# Designing an antibody Fv against a bacterial UPF0033 domain protein

The target is a small bacterial protein containing a UPF0033 domain. Its binding site combines a loop with helical surfaces and is largely nonpolar, with a few polar and charged side chains. The binder is an antibody Fv, with heavy (HC) and light (LC) variable domains numbered sequentially along each chain. All structures and binding effects described here are computed, not measured.

Target sequence: MSDITPDLELDLRGLLCPMPMVKVSQNISSVPVGGVIRAIATDAGAMADIPAWAKSTGNELLQAEQVDSEYVFLVKRVK

Starting design: VH: EVQLVESGPGLVQPSQSLSITCTVSGFSLKDDLVHWVRQSPGKGLEWLGVILPDGSVFYNAAFISRLSITKDNSKSQVFFKMNSLQPNDTAVYYCDRLDVDDFRVDYWGQGTLVTVSA VL: DVLMTQSPLSLPVSLGDQASISCRSSQTPLYKNSSIYVEWYLQKPGQSPKLLIYKSSNRFYGVPDRFSGSGSGTDFTLKISRVEAEDLGVYYCFQLLFEQFTFGGGTKLEIK

Folding the sequences together gives this model.
């Protein structure tokens, strides 16, 4: 578990690819620059989508890991 | 009453650039995605790219070297630019809405025919 | 690249027949364990495609209940229980898989 305190938590469980990534995209402007979104998904496609989105947009993926049947992401808004 | 309307040049000379404006109403570009597709005789429907609420864009790999999609949320407009057109780029070009809440590509513009002279 | 293989390419029918159209996705390794959302469209001559089915099996507003979508994994089917004249045209499936959004090649539903 990361000790980073997120500025926004998103519960994306039950959403199928690409919806977890789309929800992160929808919400990234709701945190300040340097702010962190924590997202939890259950669809394995999120492990492909959210990292690809972060790389393409220049936002920082601080963490992407599987905990049991859930996938947990920490994404830092860079700009 | 969601609407998308494409506005393009009609005729383009080979090697020139294509610019199309998609004007949307009935939804906000901050909330939903706009999806670009073209349709040509014999090739059917081809996905070109999508612009996300945060302004990030994902392109079909076959077009990424010559395609640029941008938007202006305050004007409710999405801008499509494709460089280096050739006759096989002749097609009807569409913009579509991907509705995030119901997760569906549900409304299409009427399309704009772009002809690249031979 | 991910493909959506649609079959048949042409489907001649008599009015009142049942019709069945299939699509198959060839997934990449990145999405092998994901569920896929599929949409179905009908395009009549001179018109934009119109949404029939979203999320693989949900009918869009105004779509008659003679249309049904089914499928899981990589194989998807659109069925029309009793074809009417207004159903004629070209049907497309569409895979909503991020960065690999892909249309099928189309199936022309036409009179024998």

Initially, HC CDR-H1 and CDR-H2 meet the target around Ser25, Gln26 and Trp53, while CDR-H3 covers target Pro18, Met19, Val22 and Lys23. The LC reaches target Leu16 to Pro18 and the region around Asp49. Each candidate is built from, and compared with, the best design so far, called the reference.

## Candidate 1

HC Val100 to Asp, HC Phe103 to Val and LC Tyr37 to Asp give a large predicted loss of affinity. The original residues pack against target Val22 and Lys23, Pro18 and Met19, and Leu16, respectively. No reliable pose emerges, but two carboxylates and a shortened side chain plausibly suit this greasy surface poorly.

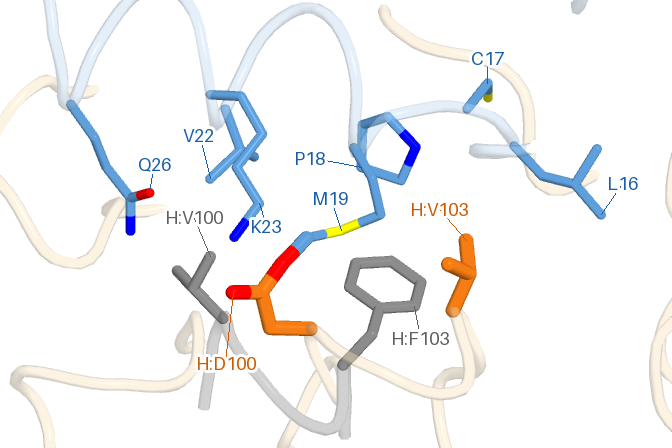
HC Val100 to Asp and Phe103 to Val near target Pro18, Met19, Val22 and Lys23, with old side chains gray, new ones orange and target residues blue. The close-ups each come from a single predicted structure, whose polar contacts are dashed; the text goes by what most predictions agree on, which may be fewer bonds.

## Candidate 2

With HC Leu52 to Met, HC Phe103 to Ile and LC Tyr37 to Arg, the binder is predicted to underperform the reference. HC Leu52 normally rests on target Ser25, and the two rings cover target Leu16, Pro18 and Met19. The new placement is uncertain, though losing both aromatic faces may matter.

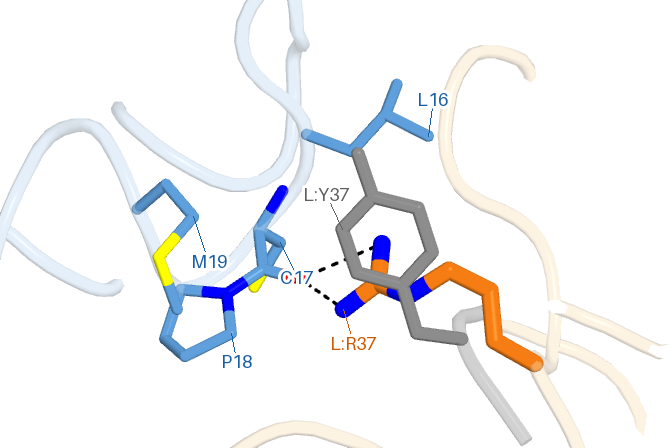
LC Tyr37 to Arg beside target Leu16, Cys17, Pro18 and Met19.

## Candidate 3

Should HC Pro53 to Leu, Ser56 to Lys and Phe103 to Trp be adopted with LC Leu96 to Met, the target is expected to be held far more weakly. In the reference, HC Pro53 meets target Gln26, HC Ser56 meets target Thr57, and LC Leu96 has no lasting contact. All three HC replacements add bulk at the interface, so crowding is possible, but there is no dependable pose to confirm it.

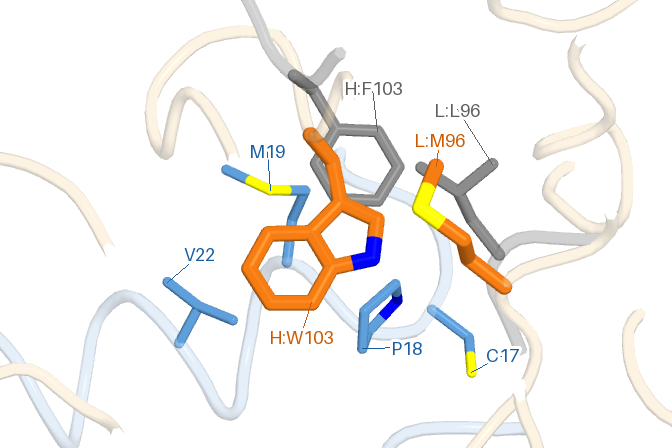
HC Phe103 to Trp and LC Leu96 to Met, overlaid on the earlier pose near target Cys17, Pro18, Met19 and Val22.

## Candidate 4

LC Tyr31 to His, Val38 to Phe, Leu96 to Ser and Phe98 to His are together predicted to be strongly affinity-reducing. LC Tyr31 ordinarily hydrogen-bonds to target Asp49 and packs against Cys17, Gly45 and Ala48, while LC Phe98 covers target Pro18 and Met21. The other two positions make no steady contact. Histidine at LC 31 might fall short of the carboxylate, although the pose is unresolved.

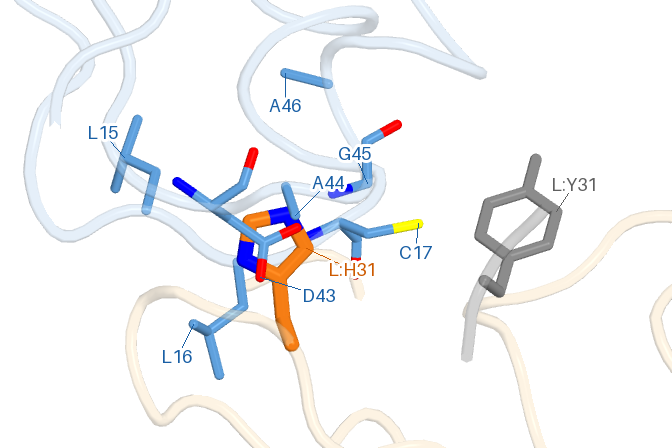
LC Tyr31 to His, overlaid on the earlier pose near target Leu16, Cys17 and Gly45.

## Candidate 5

HC Lys30 to Glu, Ser56 to Thr and Val105 to Ile, with LC Tyr37 to Leu, leave the modelled hold neither firmer nor looser. Leucine at LC 37 still packs against target Leu16, suggesting that a nonpolar side chain suffices in this setting. HC 30 still grazes target Gln26, HC 56 now only brushes target Thr57 and its neighbours, and HC 105 stays clear. The starting design remains the reference.

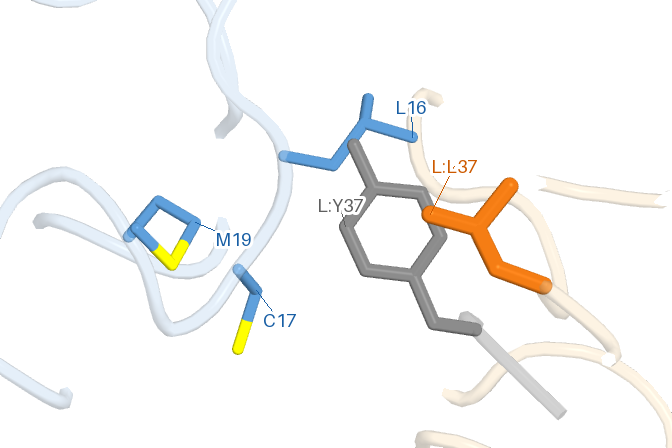
LC Tyr37 to Leu beside target Leu16, Cys17 and Met19.

## Candidate 6

For HC Leu33 to Asn with LC Leu30 to Tyr and Ser34 to Tyr, the predicted outcome is a large loss of affinity. HC Leu33 only grazes target Val22, and neither LC residue has a steady contact. With no trustworthy new pose, the contacts do not explain the loss.

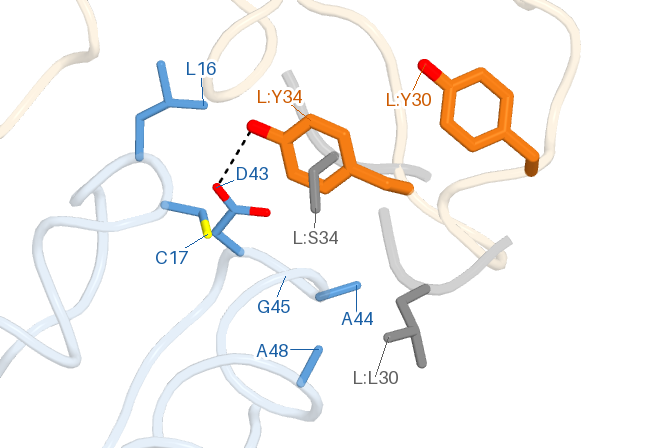
LC Ser34 to Tyr and Leu30 to Tyr near target Leu16, Cys17, Asp43 and Ala48.

## Candidate 7

Carrying HC Asp31 to Phe, Leu52 to Asn and Asp54 to Asn, plus LC Phe98 to Val, the binder is predicted to fall behind the reference. HC Asp54 originally hydrogen-bonds to target Ser25 and Trp53. Asparagine exchanges one accepting oxygen for a donor group, which could upset that arrangement. The other replacements also alter contacting residues, and the model settles on no pose.

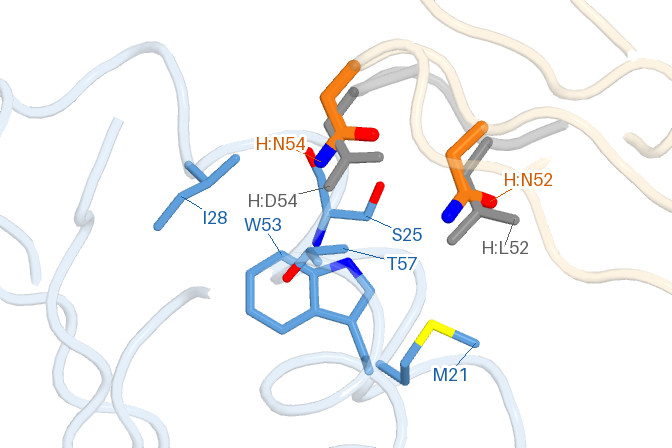
HC Asp54 to Asn and Leu52 to Asn, overlaid on the earlier pose near target Ser25, Ile28 and Trp53.

## Candidate 8

If LC Asn33 to Glu, Val38 to Leu and Glu99 to Arg are adopted, the target is expected to be held far more tightly. None of these positions previously has a steady contact. Now LC Glu33 packs against target Leu16, LC Arg99 brushes target Ala52, and LC Leu38 stays clear. Reversing the charge at LC 99 may suit the acidic target Asp49 on the same helix, though the credit cannot be divided. All three are carried forward.

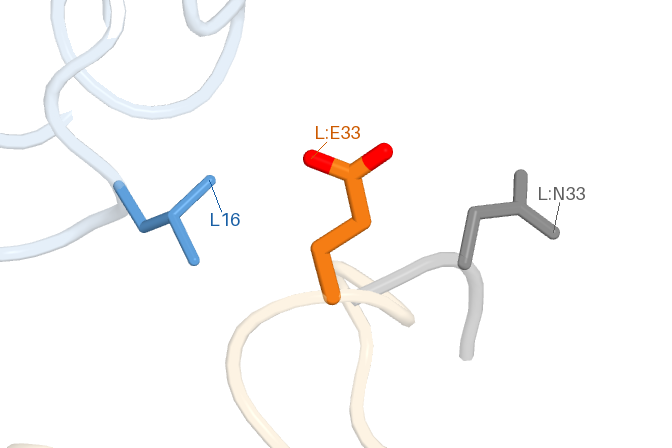
LC Asn33 to Glu beside target Leu16, with the old binder overlaid on the new pose.

## Candidate 9

HC Val105 to Thr with LC Leu97 to Gly is classed as affinity-enhancing in the prediction. Neither old residue steadily touches the target. HC Thr105 remains out of contact, while LC Gly97 skims target Cys17 and Pro18.

The larger changes lie elsewhere. LC Tyr37 gains a hydrogen bond to the target Leu16 backbone and packing on Met19, and HC Leu33 settles against target Val22. LC Glu33 and Phe98 lose packing, and LC Ser34 loses a hydrogen bond. Glycine may give the loops room to reseat. This candidate becomes the reference.

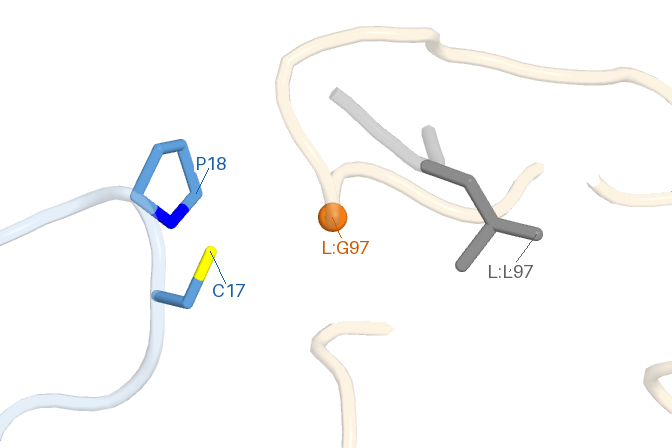
LC Leu97 to Gly beside target Cys17 and Pro18.

## Candidate 10

Judged against the reference, LC Ser35 to Thr, Tyr37 to Leu, Leu96 to Met and Arg99 to Pro give a much looser predicted hold. In the reference, LC Arg99 now forms a salt bridge with target Asp49 and packs against Met21; proline does neither. LC Leu37 shifts to target Pro18 and cannot supply tyrosine's hydrogen bond. LC 35 still grazes target Leu16, and LC 96 loses its faint contacts. Leucine at LC 37 is tolerated in candidate 5, so the cost probably reflects the newly formed bond, the lost arginine, or both.

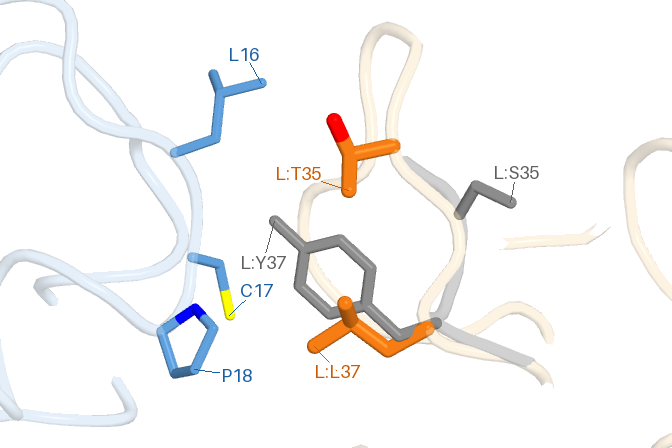
LC Tyr37 to Leu and Ser35 to Thr near target Leu16, Cys17 and Pro18, with the old binder overlaid on the new pose.

## Candidate 11

HC Val100 to Ile with LC Tyr37 to Pro and Phe101 to Ser brings a large predicted loss of affinity. HC Ile100 keeps target Val22 but trades Lys23 for Gln26. LC Pro37 merely brushes target Cys17, and LC Ser101 gives up phenylalanine's packing on target Pro18. Removing two rings probably leaves this patch poorly covered, and the HC also loses contacts with target Ser25 and Gln26.

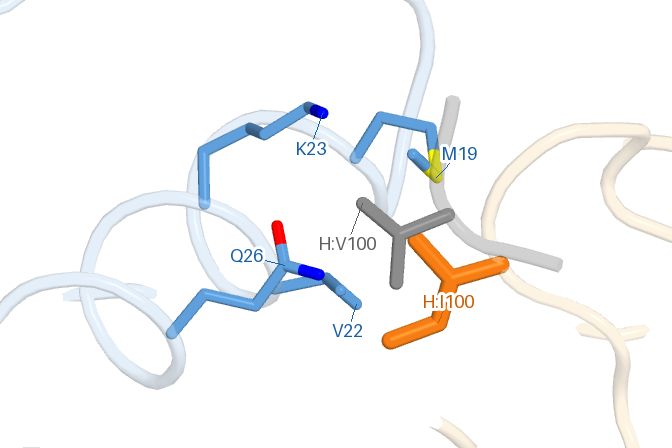
HC Val100 to Ile among target Met19, Val22, Lys23 and Gln26.

## Candidate 12

With HC Asp31 to Arg and LC Pro29 to Arg, Glu33 to Asn and Phe98 to His, the binder is predicted to outperform the reference. HC 31 keeps its backbone hydrogen bond to target Gln26, LC 98 still grazes target Cys17, and the other two have no steady contact. These contacts do not explain the gain, though the added positive charge could favour a target that is acidic overall. All four replacements are kept, restoring the original LC Asn33.

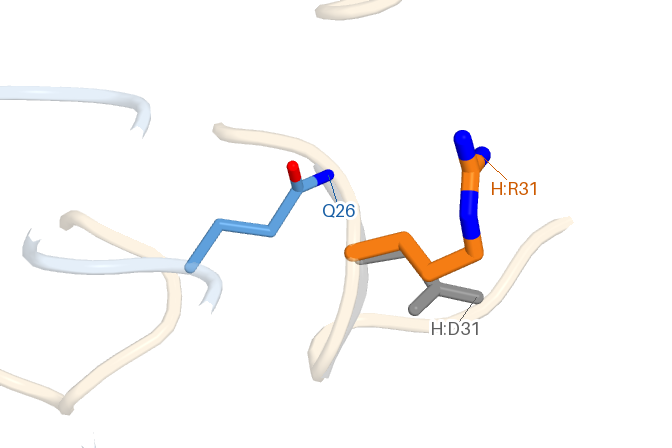
HC Asp31 to Arg beside target Gln26.

## Candidate 13

Should HC Arg31 to Tyr and Phe58 to Val be adopted, the target is expected to be held about equally tightly. HC Tyr31 retains the backbone bond to target Gln26 and adds packing, whereas HC Val58 only skims target Met21, which phenylalanine covers. LC Arg99 loses its salt bridge but gains packing on target Ala52. These changes may offset one another, and the reference stands.

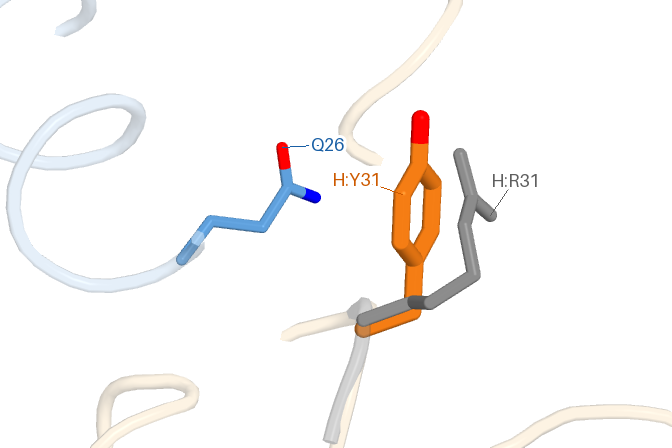
HC Arg31 to Tyr beside target Gln26.

## Candidate 14

HC Asp54 to Ser, Ser56 to Trp and Phe103 to Trp, with LC His98 to Phe, are predicted to be strongly affinity-reducing. HC Ser54 loses the hydrogen bonds to target Ser25 and Trp53, and the binder shifts. HC Trp56 reaches target Met21 and Ala52, HC Trp103 adds target Val22, and LC Phe98 engages target Leu16 and Cys17. This extra contact apparently fails to compensate for the original fit.

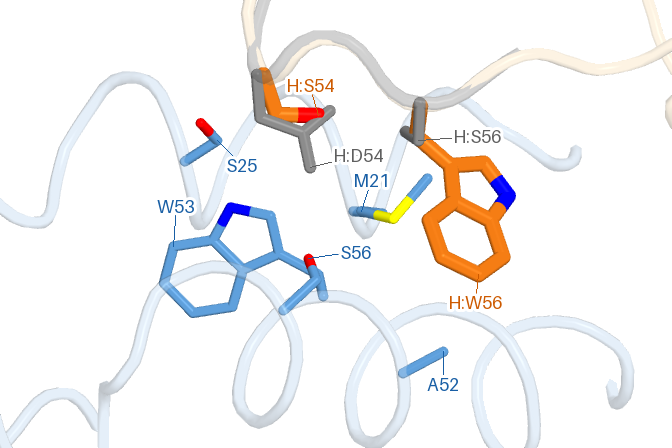
HC Asp54 to Ser and Ser56 to Trp near target Met21, Ser25, Ala52 and Trp53, with the old binder overlaid on the new pose.

## Candidate 15

Against the reference, HC Leu52 to Gly, Phe58 to Ser and Phe103 to Tyr give a far looser computed hold. The first two remove side chains that cover target Ser25 and Met21, and the third adds a hydroxyl to the ring lying on target Pro18 and Met19. Lost nonpolar packing is a reasonable explanation, but no convincing pose is available.

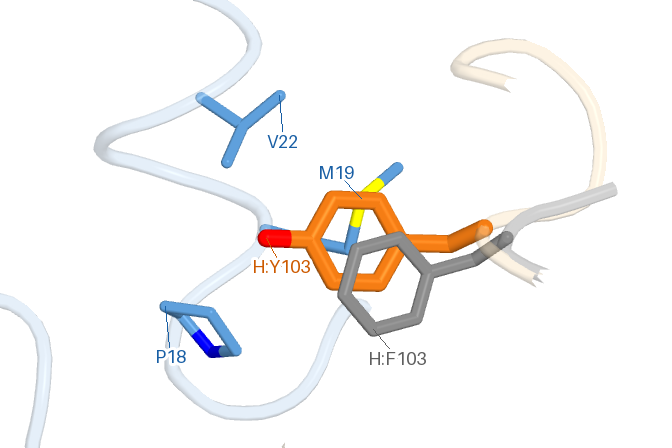
HC Phe103 to Tyr, overlaid on the earlier pose near target Pro18, Met19 and Val22.

## Candidate 16

For HC Arg31 to Tyr with Asp54 to Ser, the predicted outcome is a large loss of affinity. The pose is undetermined. Because tyrosine at HC 31 is tolerated in candidate 13, suspicion falls on serine, which is shorter than aspartate and probably cannot bridge target Ser25 and Trp53.

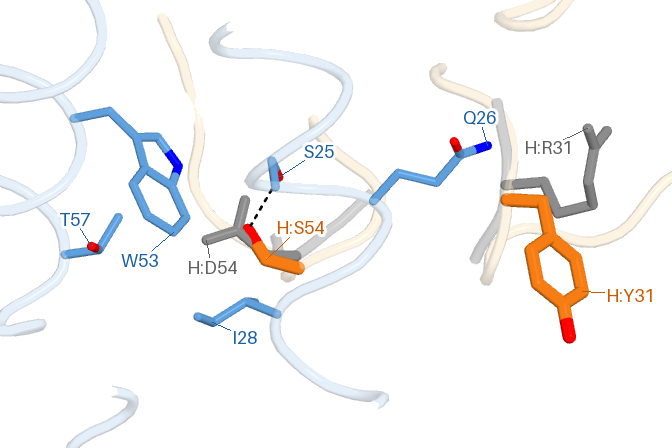
HC Asp54 to Ser and Arg31 to Tyr near target Ser25, Gln26 and Trp53.

## Candidate 17

With HC Asp54 to Trp, HC Phe58 to Leu and LC Phe101 to Ser, the binder is predicted to underperform the reference. HC Trp54 spreads over target Met21, Val22, Ser25, Trp53 and Thr57 but makes none of aspartate's hydrogen bonds. HC Leu58 touches only lightly, LC Ser101 leaves target Pro18, and the pose shifts. Broad packing again seems a poor substitute for specific polar contacts.

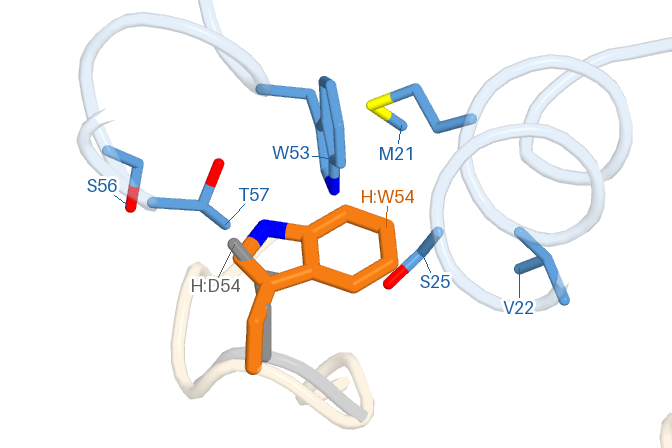
HC Asp54 to Trp near target Met21, Ser25, Trp53 and Thr57, with the old binder overlaid on the new pose.

## Candidate 18

If HC Arg31 to Tyr and LC Ser35 to Asn are adopted, the expected hold on the target is about the same. LC 35 eases away from target Leu16, while HC 31 keeps its bond to target Gln26. That bond uses the backbone, which probably explains the tolerance for tyrosine. The reference is unchanged.

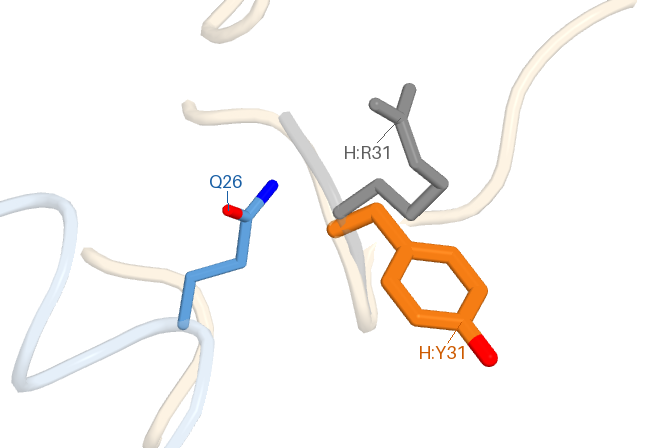
HC Arg31 to Tyr next to target Gln26.

## The resulting design

Candidate 12 is the best overall, with a confidently modelled interface and predicted binding far better than at the start. It combines HC Arg31 and Thr105 with LC Arg29, Leu38, Gly97, His98 and Arg99.

Final design: VH: EVQLVESGPGLVQPSQSLSITCTVSGFSLKRDLVHWVRQSPGKGLEWLGVILPDGSVFYNAAFISRLSITKDNSKSQVFFKMNSLQPNDTAVYYCDRLDVDDFRTDYWGQGTLVTVSA VL: DVLMTQSPLSLPVSLGDQASISCRSSQTRLYKNSSIYLEWYLQKPGQSPKLLIYKSSNRFYGVPDRFSGSGSGTDFTLKISRVEAEDLGVYYCFQLGHRQFTFGGGTKLEIK

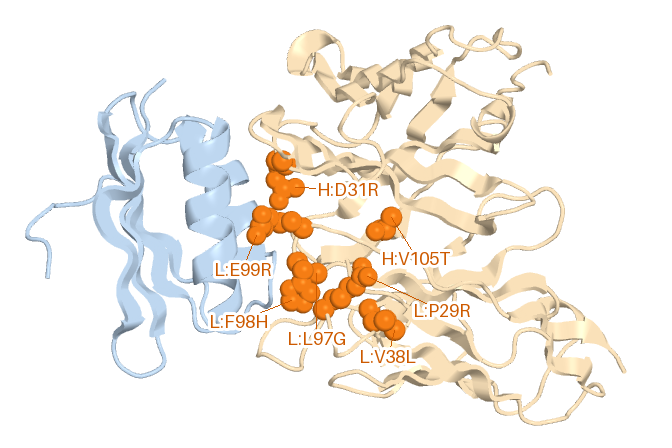
The whole final complex, with the target pale blue, the binder pale orange and side chains that differ from the start as orange spheres.

## What the target asks of a binder

The predictions favour a small polar anchor beside a well-covered nonpolar patch. HC Asp54 supplies the anchor by hydrogen-bonding to target Ser25 and Trp53, supported by HC Leu52 and Pro53. HC Phe103 and LC Phe101 cover target Pro18, with the former also reaching Met19, while HC Leu33 and Val100 meet target Val22. LC Tyr37 offers both a ring for packing and a hydroxyl for the target Leu16 backbone.

The favoured design also has arginine at LC 99, facing target Met21 and Asp49, although its salt bridge appears dispensable in one candidate. Glycine at LC 97 accompanies a predicted gain, and HC 31, which binds through its backbone, accepts varied side chains.

The predictions disfavour replacing HC Asp54 or Phe103, stripping the rings from around target Pro18, putting charge at LC 37, and adding bulk merely to enlarge the contact. Since every candidate combines replacements, these preferences are inferences from recurring patterns.